Q: A phenylalanine on one of the target's helices sits in the middle of this site, with binder side chains gathered around it. The target is the outer membrane lipoprotein carrier protein LolA from Owenweeksia hongkongensis, and the binder is a 70-residue helical minibinder.

Target sequence: MRFKNILLLSFFLVASLLQAQSIPSPFLSDSSYVFASKMQYKDMVMQGYLAVQYTDACNFRASVNTTMGSTLLDLEWKDGVCTEHYVMDKLDNRFILNALKSDFELLFLQTLQKGKWKQDSIKKVSGHKYYLTFENDKLQQVDDKNWLGKLRRSLLFDYKNDDTQLKSIQLKHHNFALLLELTPLD

Starting binder sequence: MKREELKKFLEELDEILGEMSEEYNEAKDELRKIANNEKYDEDFDSYINILKNVVEDELYKEFQRLLKKQ

Modelled complex:
Amino acid sequence: MRFKNILLLSFFLVASLLQAQSIPSPFLSDSSYVFASKMQYKDMVMQGYLAVQYTDACNFRASVNTTMGSTLLDLEWKDGVCTEHYVMDKLDNRFILNALKSDFELLFLQTLQKGKWKQDSIKKVSGHKYYLTFENDKLQQVDDKNWLGKLRRSLLFDYKNDDTQLKSIQLKHHNFALLLELTPLD
Amino acid sequence: MKREELKKFLEELDEILGEMSEEYNEAKDELRKIANNEKYDEDFDSYINILKNVVEDELYKEFQRLLKKQ
Repeated sequence: MRFKNILLLSFFLVASLLQAQSIPSPFLSDSSYVFASKMQYKDMVMQGYLAVQYTDACNFRASVNTTMGSTLLDLEWKDGVCTEHYVMDKLDNRFILNALKSDFELLFLQTLQKGKWKQDSIKKVSGHKYYLTFENDKLQQVDDKNWLGKLRRSLLFDYKNDDTQLKSIQLKHHNFALLLELTPLD
Repeated sequence: MKREELKKFLEELDEILGEMSEEYNEAKDELRKIANNEKYDEDFDSYINILKNVVEDELYKEFQRLLKKQ
């Protein structure tokens, strides 16, 4: 094997690693988080709890329960596959469920582990452009625009007194009346 | 009315596009059922927009496929 070929392979490996650099995240690997969840659809408000357990940035399990303890969703992402451990009947529509899966992938920053940087604060993933806003090196906002430039979703992180502890997470849909708000439970 | 506008939108897509993905075709079929008054209720406005999002994303994939054929 020629020395020149080894150098070329090493250069491509280093360049690939630099391009795959992860987004700063308030979520830690091998960690669990529990949130009070508030889902607002039009004038209806549904309260419950959301638990997420990370293995790493791409592998996690999320469950949503009512305040009474009944499970509404239990979804697990592992090795690029989302397993549906439980889905309530009203959500068991392919298009509705896939929209919810996409929302969880964005909420927990899996979506942003993919794709390519177009500029310092814009990441392209599957034809969508994600516009990232940082303040004090913390992710504050993500705006999701499709390939036609239509704003689909906004993800907002609110922090306690500019430190790394979260005060809330909001996901807003701009083309239908769905708002999800997560407030950490200690 | 929105149903007649949806029907015209679907007809225009059919005229412009050839064979499309299964995901596109299924989402379009759901939109057609709504347009024909087969599945109507108050929640369908949000469902229509979910389906339109799918259609728009599948159109991106088809456009990319056609560019690669050159």

How does the binder sit?

A: The structures and binding effects here all come from a prediction model, so they are plausible guesses rather than measurements. The binder's second helix lies against the target's Arg94 and that phenylalanine, Phe95. Its third helix runs from the target's Tyr41 and Phe176, past Phe95 and Arg152, to the loop carrying Trp147. Each mutant is compared with the parent, meaning the best design so far.

Q: Take N49A with V54P, in the third helix. Asn49 hydrogen-bonds to the backbone of the target's Asn175 and rests against Phe176, while Val54 touches Phe95. What happens?

A: This mutant is far less likely to bind, by the model, which finds no reliable placement for it. Alanine cannot make the side-chain hydrogen bond, and proline tends to break a helix. Either could be responsible.

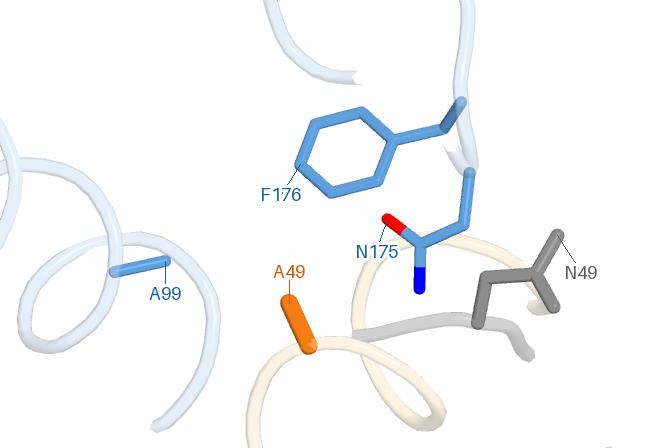
N49A laid onto the parent's pose near Ala99, Asn175 and Phe176, with the old side chain gray, the new one orange and target residues blue. The close-ups each come from a single predicted structure, whose polar contacts are dashed; the text follows the consensus of the predictions, so the two can differ.

Q: What about F9Y? Phe9, in the binder's first helix, has no consistent contact with the target.

A: The modelled interaction gets stronger, and this mutant becomes the parent. Tyr9 makes no lasting contact either, so the interface does not explain the gain. The added hydroxyl may act through the binder's own fold.

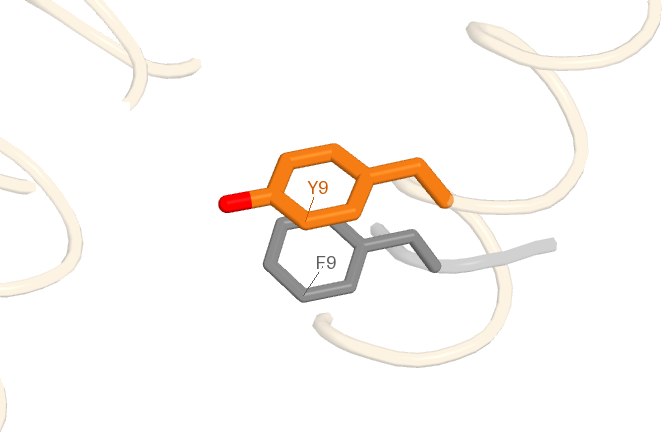
F9Y, with no target residue near enough to draw.

Q: How do D43E and D57Y fare together? Asp43 only grazes the target's Tyr41. Asp57 hydrogen-bonds to His128 and forms a salt bridge with Arg152.

A: They are predicted to be very damaging, leaving the binder without a dependable pose. D43E just lengthens an acid at the margin, whereas D57Y puts a bulky, uncharged ring in a polar spot. That makes D57Y the likelier cause, though the pair cannot prove it.

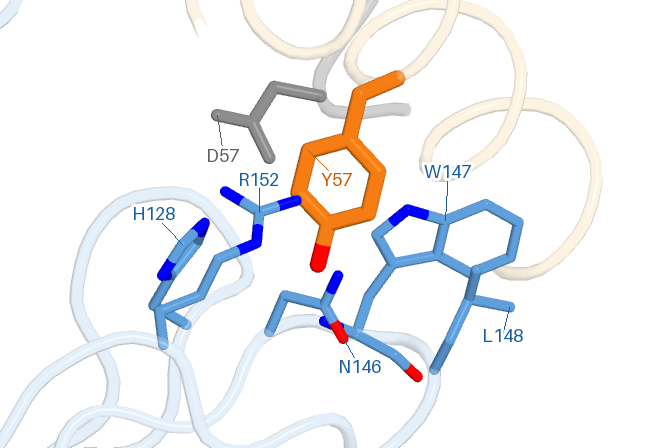
D57Y superimposed on the parent's pose, with the target's His128, Asn146, Trp147, Leu148 and Arg152.

Q: And F63L? Phe63, late in the third helix, leans on the target's Trp147.

A: It is predicted to be tolerated, with about the same result, and the parent keeps Phe63. Leucine still reaches Trp147, which suggests that a hydrophobic side chain is enough here, aromatic or not.

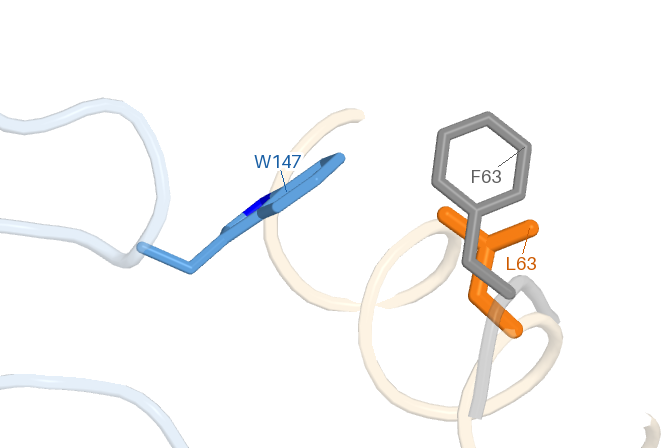
F63L beside the target's Trp147.

Q: Consider A27K with Y60E. Ala27, in the second helix, sits against the target's Phe95, and Tyr60 lies against Gly127 and Trp147.

A: The mutant is predicted to bind much worse, and the model cannot settle on a complex. Both mutations put a charge where an uncharged side chain meets an aromatic ring. Lysine may crowd Phe95 and glutamate may cover Trp147 poorly, but their shares are unknown.

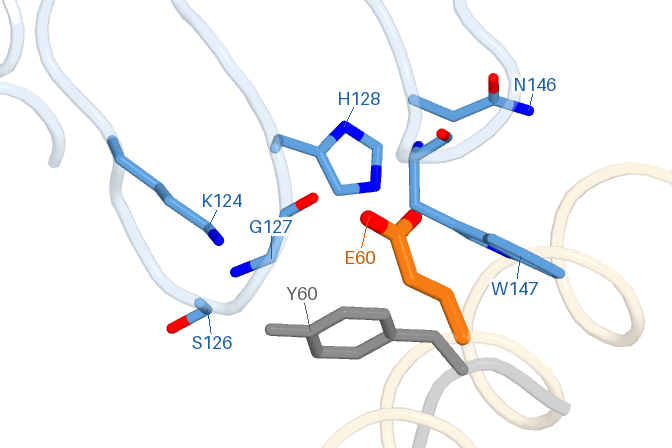
Y60E with the target's Lys124, Ser126, Gly127, His128, Asn146 and Trp147.

Q: Suppose N49E comes with Y60I. Again, Asn49 meets the target's Asn175 and Phe176, and Tyr60 meets Gly127 and Trp147.

A: The modelled interface deteriorates sharply. Glu49 still touches Phe176 but loses the bond to Asn175. Ile60 contacts Asn146 and Trp147 but not Gly127, and the binder's Glu56 loses its backbone hydrogen bond to Trp147. Glutamate lacks asparagine's hydrogen-bond donor and isoleucine lacks tyrosine's flat reach, so both plausibly contribute.

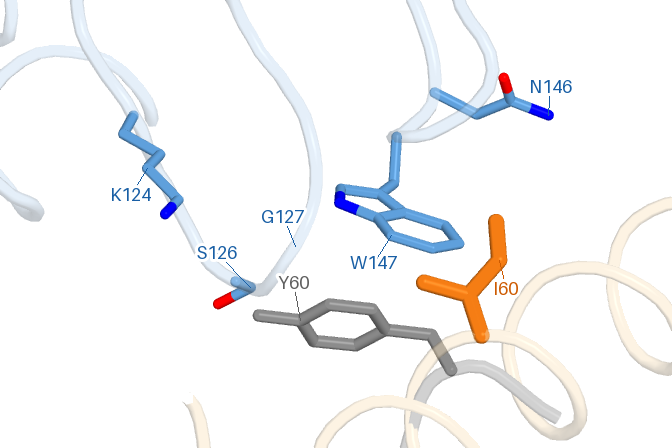
Y60I among the target's Lys124, Ser126, Gly127, Asn146 and Trp147.

Q: What do E23M and E56H do? Glu23 forms a salt bridge with the target's Arg94. Glu56 forms salt bridges with Lys150 and Arg152, hydrogen-bonds to Asn146, has that backbone bond with Trp147, and touches Leu148.

A: Binding becomes far less likely, by the model, and no convincing pose emerges. Each mutation removes a negative charge facing positive target residues. Glu56 has more to lose, but this mutant cannot separate the two.

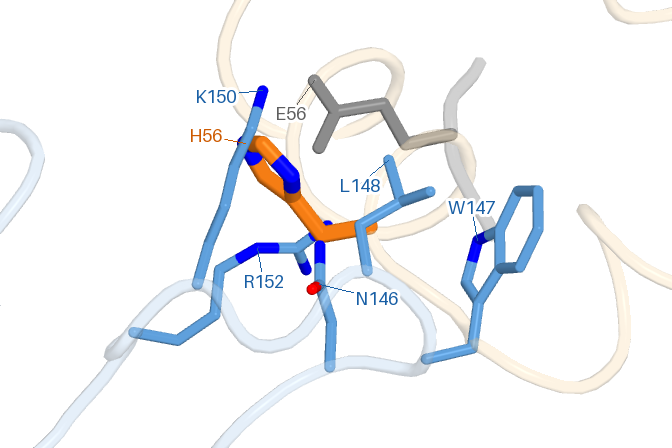
E56H placed on the parent's pose, with the target's Asn146, Trp147, Leu148, Lys150 and Arg152.

Q: Now E30Y with E56D. Glu30 rests against the target's Phe95, and Glu56 reaches into that same cluster around Lys150 and Arg152.

A: The prediction is for much worse binding, with no trustworthy placement. Aspartate keeps the charge but is one carbon shorter, so it may fall short of glutamate's partners. A tyrosine crowding Phe95 could also account for the result.

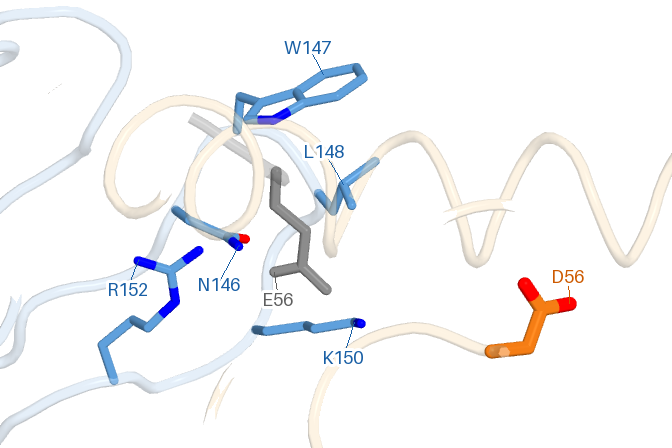
E56D overlaid on the parent's pose near the target's Asn146, Trp147, Leu148, Lys150 and Arg152.

Q: And E56M alone, replacing the glutamate that links the target's Asn146, Lys150 and Arg152?

A: By itself it is predicted to be severely damaging, and the model again cannot place the binder with confidence. Methionine has comparable length but no carboxylate. Taken with the histidine and aspartate mutants, this suggests a need for both charge and reach, although only methionine appears in isolation.

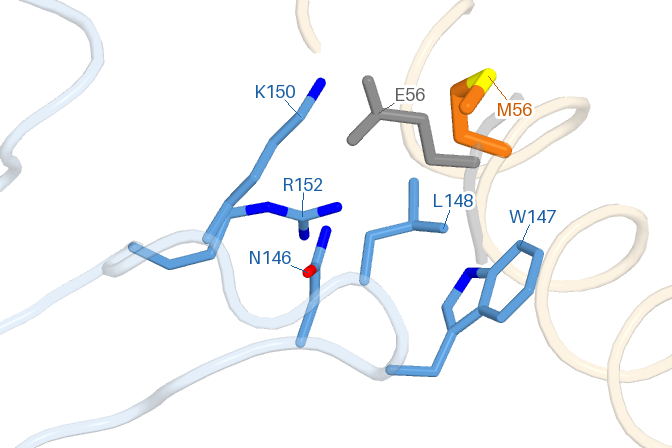
E56M set on the parent's pose beside the target's Asn146, Trp147, Leu148, Lys150 and Arg152.

Q: What of L59Y? Leu59, in the third helix, just brushes the target's Trp147.

A: The modelled interaction gets much weaker, and no reliable pose remains. So light a contact does not explain that. Perhaps the larger ring disturbs the binder's own packing or its approach to Trp147.

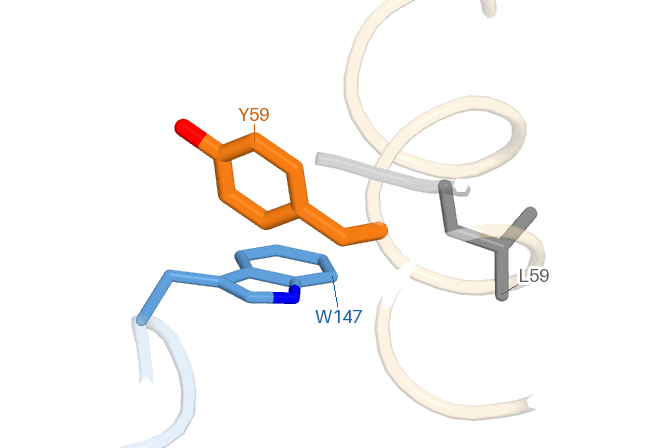
L59Y next to the target's Trp147.

Q: Take M20Y with L67K. Met20 is in a binder loop and Leu67 is near the end of the third helix. Neither keeps up any contact with the target.

A: The pair is predicted to be highly advantageous, and this mutant becomes the parent, still carrying F9Y. Neither new residue engages the target. The binder's Asp57 even loses its salt bridge to Arg152, and Asn53 stops resting against that arginine while still hydrogen-bonding to it. The contacts therefore do not account for the gain. A better-defined binder fold is one possibility, and neither mutation can be credited alone.

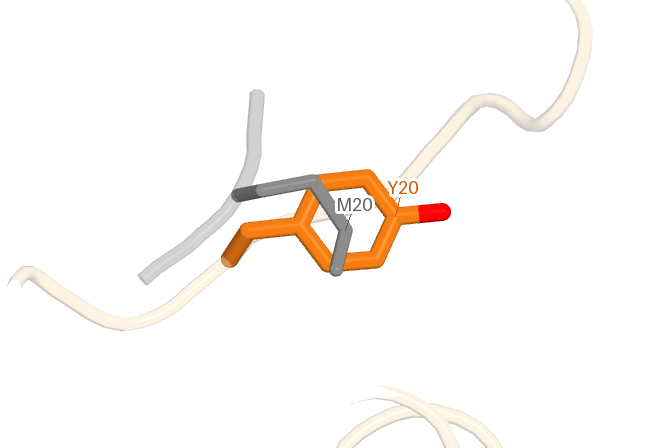
M20Y, with no target residue close enough to show.

Q: How about I50G? Ile50 fits among the target's Phe95, Ala99 and Phe176.

A: The modelled interface deteriorates greatly. Gly50 only skims Phe176. Although the binder's Asn53 settles against Arg152 again, Glu23 loses its salt bridge to Arg94, Ser46 its hydrogen bond to Tyr41, and Tyr47 its packing against Asn93. Glycine probably leaves a hydrophobic hollow unfilled and loosens the helix, unsettling contacts farther away.

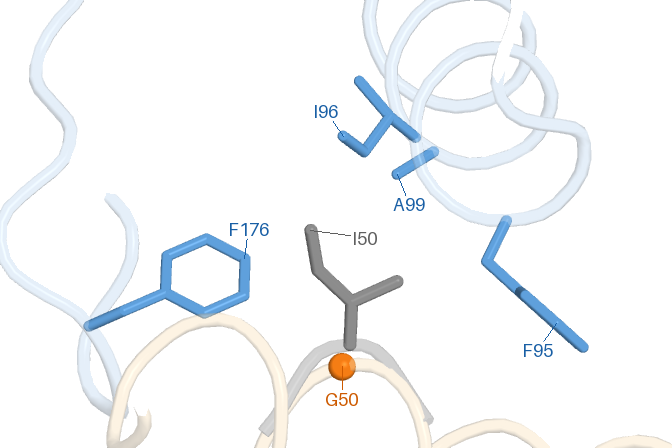
I50G with the target's Phe95, Ile96, Ala99 and Phe176.

Q: What follows from E26L with L51S? Glu26 forms a salt bridge with the target's Arg94, and Leu51 touches Phe95.

A: This mutant is predicted to bind far worse. Leu26 lies against Arg94 but cannot pair with its charge, Ser51 has no lasting target contact, and the binder's Tyr47 no longer rests against Asn93. Losing either the charge pair or the hydrophobic cover on Phe95 could explain it.

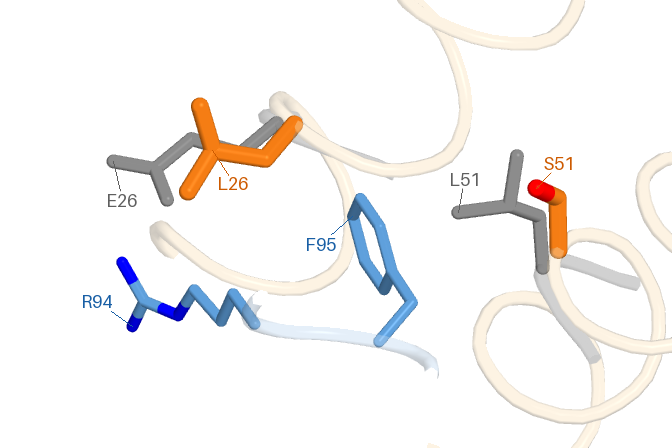
E26L and L51S near the target's Arg94 and Phe95.

Q: And L51W, at that same leucine against the target's Phe95?

A: The modelled interaction gets substantially weaker. Trp51 still touches Phe95, and contacts appear from the binder's Asn53 to Arg152, Glu56 to Lys150 and Leu59 to Trp147. However, Tyr47 loses its packing with Asn93 and Ile96, and Asn49 with Phe176. The large ring seems to shift the helix. Alongside the serine mutant, this points to a medium-sized hydrophobic residue here.

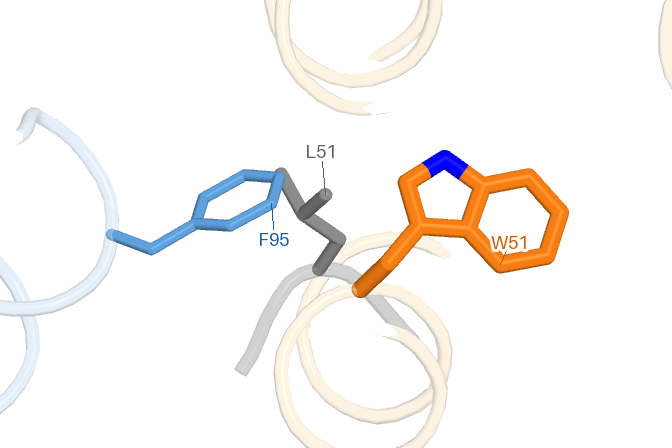
L51W against the target's Phe95.

Q: What does Y47G do? Tyr47 hydrogen-bonds to the target's Asn93 and lies against Ile96.

A: It is predicted to do heavy damage. Gly47 has no consistent target contact. The likely cause is the loss of the ring and its hydroxyl, though glycine's flexibility might add to it.

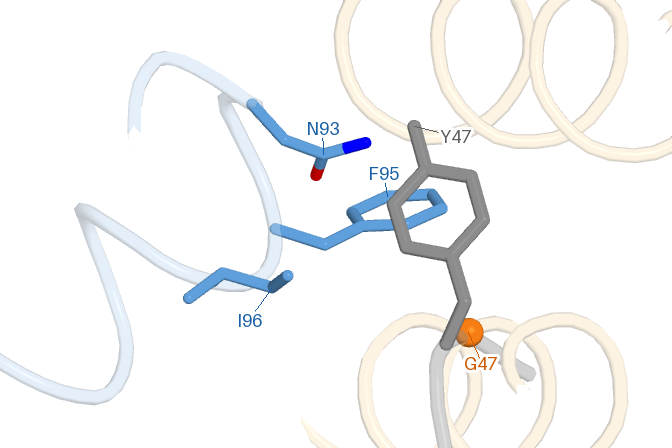
Y47G with the target's Asn93, Phe95 and Ile96.

Q: And E11D with Y47A? Glu11, in the first helix, has no regular target contact, while Tyr47 meets Asn93 and Ile96.

A: The model makes this mutant much less likely to bind. Neither Asp11 nor Ala47 holds a contact with the target. Alanine suits a helix, so the result fits the idea that the missing tyrosine side chain matters more than flexibility, although E11D may contribute.

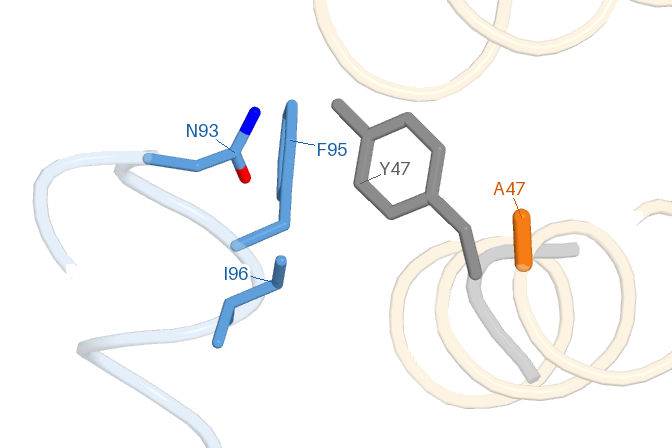
Y47A beside the target's Asn93, Phe95 and Ile96.

Q: Which design comes out best?

A: The one carrying F9Y, M20Y and L67K. It is predicted to bind far better than the start, with a confidently modelled interface, even though none of these residues steadily touches the target.

Final binder sequence: MKREELKKYLEELDEILGEYSEEYNEAKDELRKIANNEKYDEDFDSYINILKNVVEDELYKEFQRLKKKQ

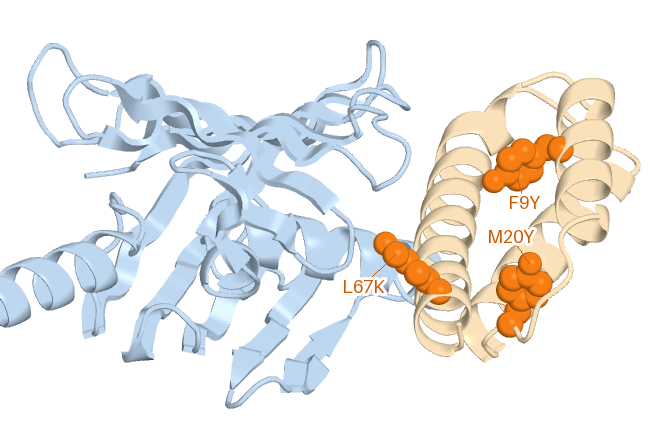
The whole final complex, with the target pale blue, the binder pale orange and the side chains that differ from the start as orange spheres.

Q: So what does this target want from a binder?

A: The predictions favor close hydrophobic cover around the target's Phe95, Ala99 and Phe176, with the binder's Ile50 filling the space among them and a medium-sized Leu51 against Phe95. They favor Tyr47 reaching Asn93 and Ile96, and the long acidic side chain of Glu56 meeting Lys150 and Arg152. Beside the target's Trp147, binder position 63 accepts phenylalanine or leucine.

The evidence is less direct, coming from paired mutations, for keeping the binder's Glu23 and Glu26 opposite Arg94, Ala27 and Val54 against Phe95, Asn49 at Asn175, Asp57 at His128 and Tyr60 against Trp147.

The predictions argue against stripping the side chain at 47 or 50, removing the charge at 56, adding a large ring at 51 or 59, and probably putting proline in the third helix. They favor preserving this binding face and exploring positions away from it, where the modelled gains arise.